The starting design was a nanobody modelled against a largely helical, acidic face of the bacterial phosphate-specific transport system accessory protein PhoU. All structures and binding effects described here were computed, not measured.

Target sequence: MKRSLDKGLGEVKAQLIQMAGYLEEGVKYSTLAWKNRSREMIDKVNQIEAKVNQAHMDVDAACFKLLATQQPLASDLRFLLSVVKINTDLERMADQAVNIANNTEFYLKHPPYPDLADLIKMSEIVRELVKSAIDSFINSDASLAKKVLDDDDQVDQLKDRVFKNALESIKMKTTDVEQGLNVILIARNLERIGDHATNIAEDVIFSISGKDIRHSHTRDKGGPNEK

Starting nanobody: EVQLLESGGGLVQPGGSLRLSCAASGRTSGLRVVGWFRQAPGKGREFVATISWKHGHTYYGDSVKGRFTISRDNSKNTAYLQMNSLRAEDTAVYYCAALEKVEEGLDRPEFYLYWGQGTQVTVSS

Residues are numbered sequentially along each chain, not by an antibody scheme. In the nanobody's CDR1, R32 formed a salt bridge with the target's D153. In CDR2, K54 paired with the target's D152 and D195, while S52, H55 and H57 made hydrogen bonds along the helix running from D195 to E202, and Y59 lay against F206, S209 and G210. From CDR3, V102 and L106 met a hydrophobic patch formed by the target's L149, I205 and F206. This design served as the first working design.

## Variant 1: positions 59 and 106

Changing Y to K at position 59 in CDR2 and L to M at position 106 in CDR3 left the modelled interaction about as strong as before. The pose shifted, and K59 kept the hydrogen bond to the backbone of the target's S209 but lacked the tyrosine's packing against F206 and G210. M106 rested on F206 as leucine had, suggesting some latitude at both positions. Neither change was kept.

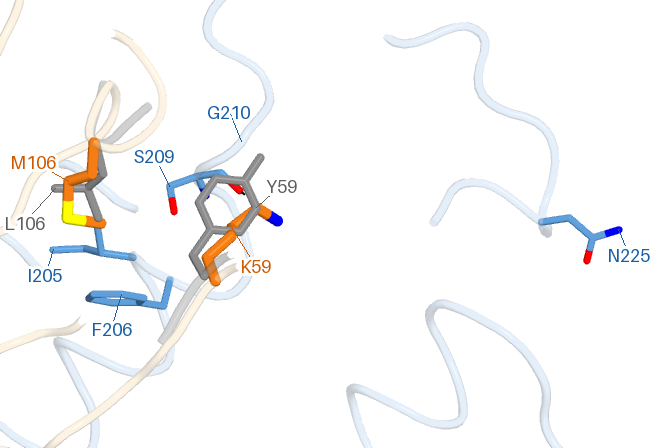
Y to K at position 59 and L to M at position 106 near the target's F206, S209 and G210, with old side chains gray, new ones orange and target residues blue. In every panel, a dashed line is a polar contact in that particular model; only those that persist from model to model count as bonds in the text.

## Variant 2: position 32

The change of R to L at position 32 in CDR1 was predicted to be severely damaging. No reliable pose emerged, and the change was dropped. Leucine cannot replace arginine's salt bridge with the target's D153, so the interface probably depended on a positive charge here.

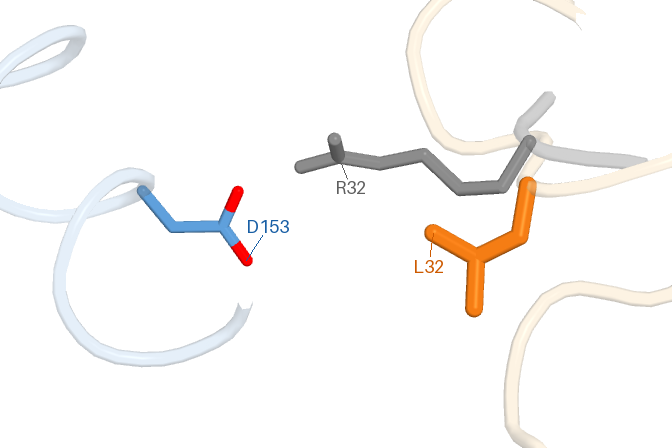
R to L at position 32, overlaid on the earlier pose beside the target's D153.

## Variant 3: position 104

In CDR3, E to M at position 104 was predicted to be tolerated, with no clear gain. Glutamate had touched the target's A142, and methionine reached I208 as well in a shifted pose. Trading the charge for a flexible nonpolar chain was apparently not enough to help, so the working design stood.

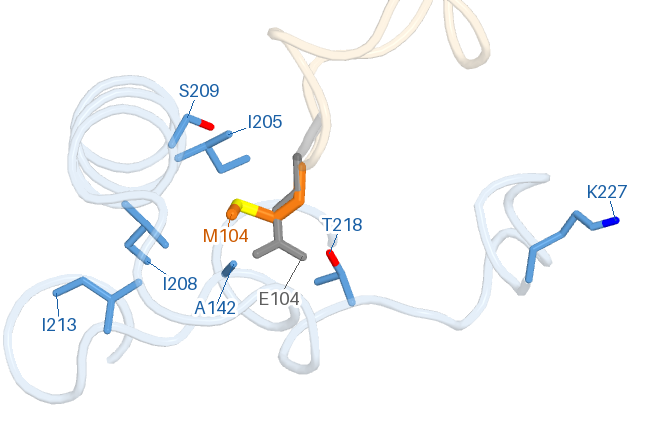
E to M at position 104, near the target's A142 and I208.

## Variant 4: positions 55 and 106

With H to R at position 55 in CDR2 and L to P at position 106, the modelled interaction became far weaker. The variant had no dependable pose and was discarded. H55 had hydrogen-bonded to the target's T198 and the backbone of D195 and N199, an arrangement the longer arginine might not reproduce. Proline could also have distorted CDR3 where L106 met the target's F206, so either change could have been responsible.

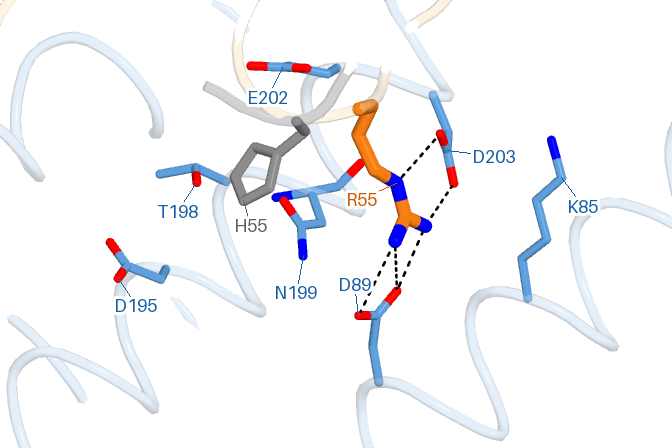
H to R at position 55, near the target's D195, T198, N199 and E202.

## Variant 5: position 104

The calculation favored E to I at position 104. Isoleucine kept the contact with the target's A142 and added K146 and I213. As the pose adjusted, the binder's V102 left F206, and its E103 went from packing against K146 to a salt bridge with it. Since methionine had not helped, the benefit probably came from isoleucine's branched shape as well as its nonpolar character. This variant became the working design.

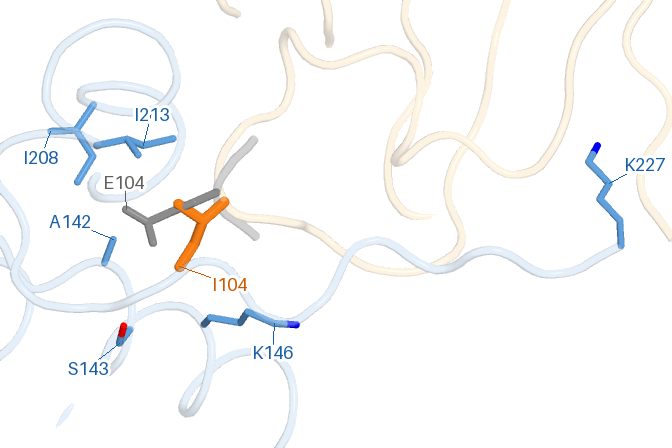
E to I at position 104, among the target's A142, K146 and I213.

## Variant 6: position 50

For T to Y at position 50 in CDR2, the predicted effect was negative. Tyrosine packed against the target's F206, as threonine had, and added a hydrogen bond to S209. However, the pose moved and brought the binder's K101 close to the like-charged K146 of the target. The bulky ring may have cost more in fit than its hydrogen bond repaid, and T50 was retained.

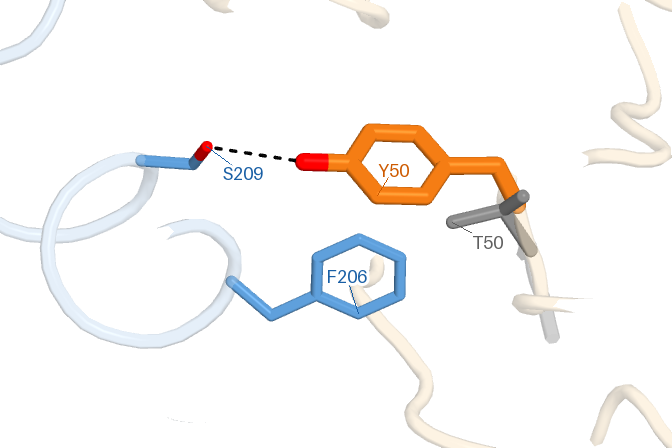
T to Y at position 50, beside the target's F206 and S209.

## Variant 7: positions 57 and 99

Combining H to Q at position 57 in CDR2 with L to I at position 99 in CDR3 weakened the modelled interaction. Glutamine still hydrogen-bonded to the target's N199 but lost histidine's packing there and its hydrogen bond to E202. In the shifted pose, the binder's K54 also stopped packing against D195. Position 99 made no lasting target contact with either residue, making the histidine's loss the likelier cause, though an indirect effect could not be excluded. Both changes were set aside.

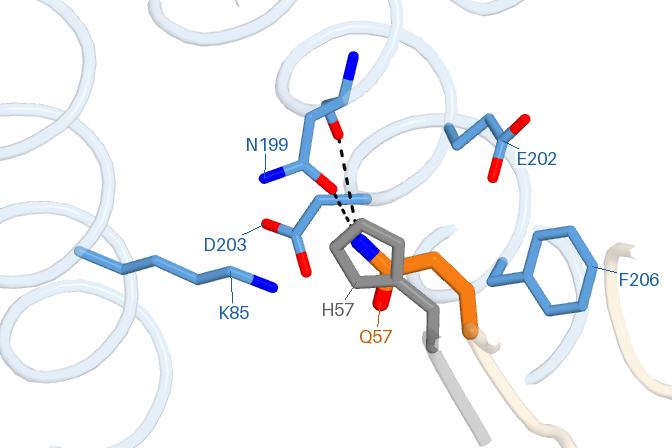
H to Q at position 57, near the target's N199, E202, D203 and F206.

## Variant 8: position 104

The change of I to V at position 104 was disfavored by the calculation. Valine touched the target's I208 in place of A142, K146 and I213. The binder's V102 regained F206 as the pose moved, but E103 lost its salt bridge and K54 its packing against D195. Valine is branched like isoleucine but one carbon smaller, so reach seemed to matter alongside shape. I104 stayed.

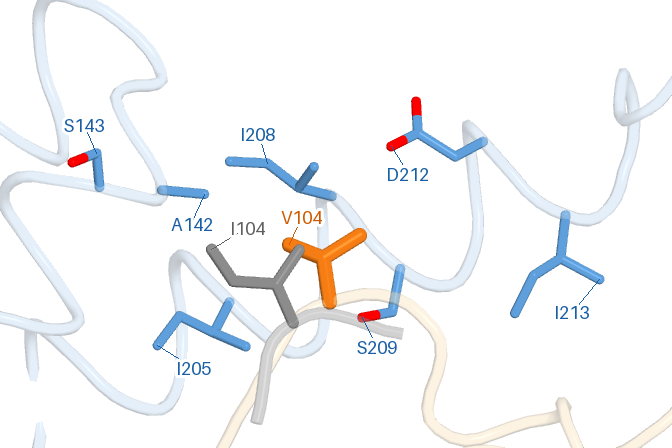
I to V at position 104, near the target's A142, I208 and I213.

## Variant 9: positions 52 and 102

Together, S to A at position 52 in CDR2 and V to L at position 102 in CDR3 had a strongly negative predicted effect. No convincing pose was found, and neither change was carried forward. Alanine lacks the hydroxyl with which S52 could hydrogen-bond to the target's E202, while leucine altered the shape presented to L149 and I205. The lost hydrogen bond was a plausible cause, but was not tested alone.

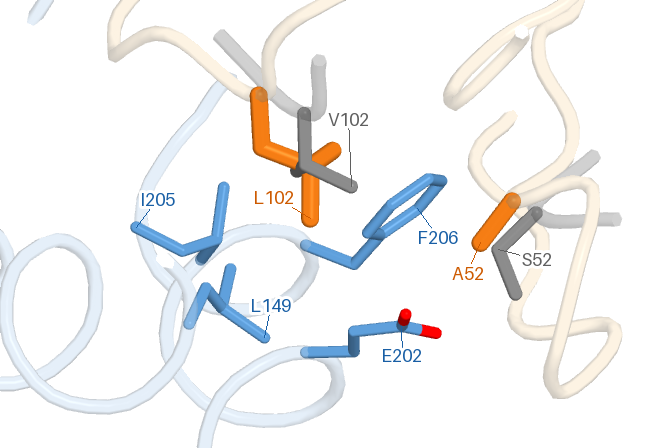
S to A at position 52 and V to L at position 102, near the target's L149, E202, I205 and F206.

## Variant 10: position 111

Changing F to Y at position 111 in CDR3 was essentially neutral in the calculation. Neither ring held a stable contact with the target, so the added hydroxyl presumably had little to act on. The working design kept F111.

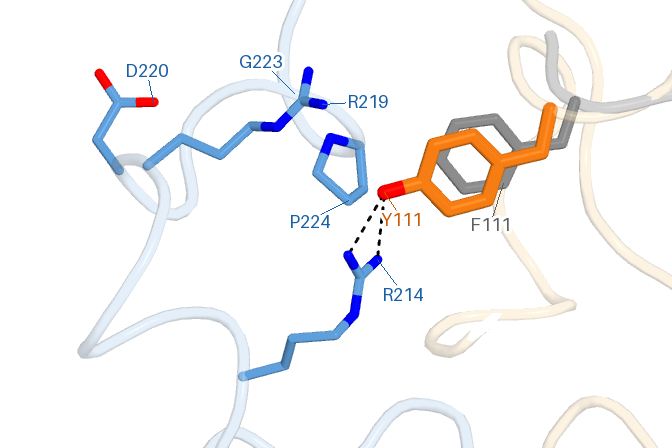
F to Y at position 111, with the target's R214, R219, D220, G223 and P224.

## Variant 11: positions 103 and 111

When E to Y at position 103 in CDR3 accompanied F to Y at position 111, the modelled interaction got weaker. The salt bridge from E103 to the target's K146 disappeared, and Y103 and Y111 instead touched G223 and P224, respectively, near the target's C-terminus. Because Y111 alone had been neutral, position 103 was the probable source of the loss, with the new contacts apparently a poor exchange for the ion pair. The pair of changes was not adopted.

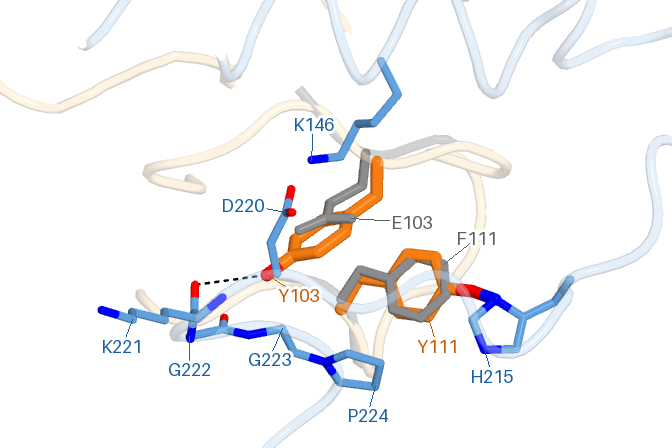
E to Y at position 103 and F to Y at position 111, with the target's K146, G223 and P224.

## Variant 12: positions 32 and 102

The pairing of R to K at position 32 with V to F at position 102 was predicted to be advantageous. Lysine preserved the salt bridge with the target's D153. Phenylalanine kept L149 and exchanged I205 for E202 and F206, while the binder's L106 picked up I205 in the adjusted pose. The aromatic ring may have covered the hydrophobic patch better, although the two changes could not be credited separately. The gain came despite the loss of E103's salt bridge, and both changes entered the working design.

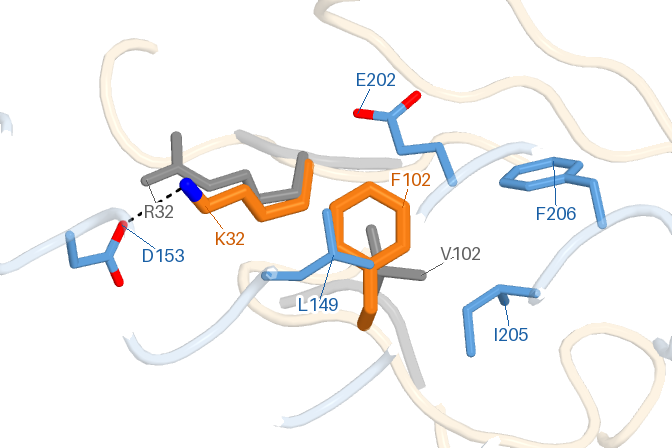
R to K at position 32 and V to F at position 102, with the target's L149, D153, E202 and F206.

## Variant 13: positions 55 and 58

The calculation heavily disfavored H to R at position 55 combined with T to S at position 58, both in CDR2. The variant yielded no trustworthy pose and was dropped. T58 had only grazed the target's F206, whereas H55 had nestled against D195, T198, N199 and E202. Both variants containing R55 had now fared very poorly, suggesting that this acidic spot needed histidine's compact geometry more than a positive charge, though R55 was never tested alone.

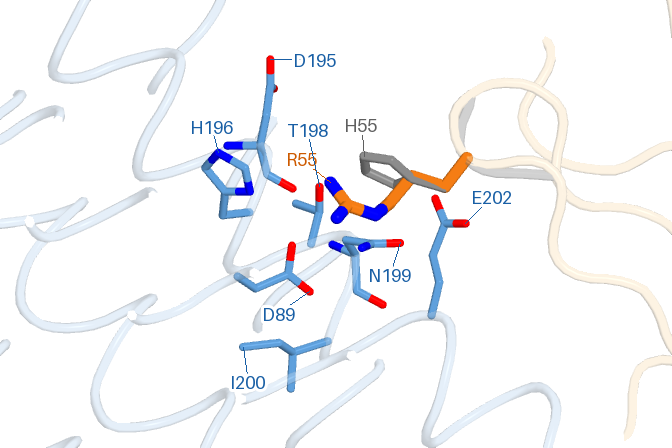
H to R at position 55, overlaid on the earlier pose near the target's D195, T198, N199 and E202.

## Variant 14: positions 51 and 106

The predicted effect of I to V at position 51 in CDR2 with L to V at position 106 was negative. Position 51 merely brushed the target's F206 either way, while V106 kept F206 but lost I205. The pose shifted, giving the binder's H57 and D107 backbone hydrogen bonds with the target and returning Y59 to F206, but H57 lost its hydrogen bond to E202 and its packing on N199. The shorter side chain at 106 may have driven this rearrangement, but the changes were not separated. Neither was kept.

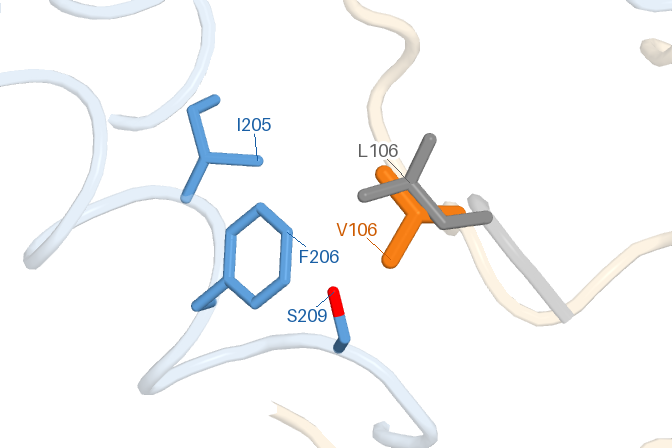
L to V at position 106, beside the target's I205, F206 and S209.

## The final design and the target's preferences

Variant 12 was the best design overall, carrying R to K at position 32, V to F at position 102 and E to I at position 104. Its predicted binding was stronger than that of the start, and its interface was modelled with moderate confidence.

Final nanobody: EVQLLESGGGLVQPGGSLRLSCAASGRTSGLKVVGWFRQAPGKGREFVATISWKHGHTYYGDSVKGRFTISRDNSKNTAYLQMNSLRAEDTAVYYCAALEKFEIGLDRPEFYLYWGQGTQVTVSS

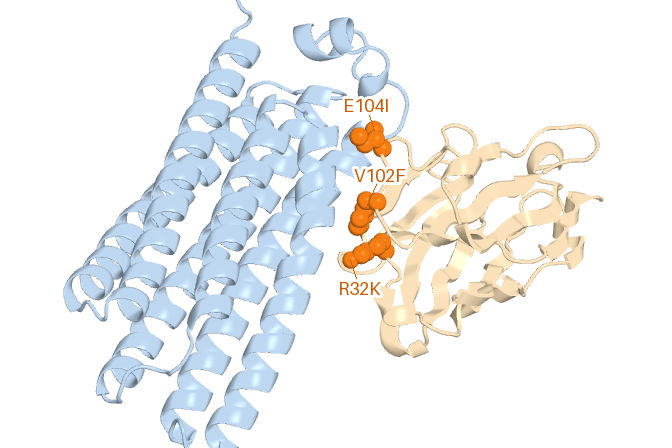
The final complex, with the target pale blue, the nanobody pale orange and side chains that differ from the start shown as orange spheres.

The predictions favored a binder that combined charge pairing, compact hydrogen-bonding groups and fitted nonpolar packing. Position 32 called for a positive side chain facing the target's D153, and the binder's K54, never varied, paired with D195. S52, H55 and H57 were best left intact along the target's helix from D195 to E202, though that evidence came from paired changes. On the nonpolar side, the best combination placed F102 and L106 over the target's L149, I205 and F206, with I104 against A142, S143 and K146.

The calculations argued against leucine at 32, a bulky ring at 50, valine at 104 and probably tyrosine at 103. Less directly, they also discouraged arginine at 55 and proline or valine at 106.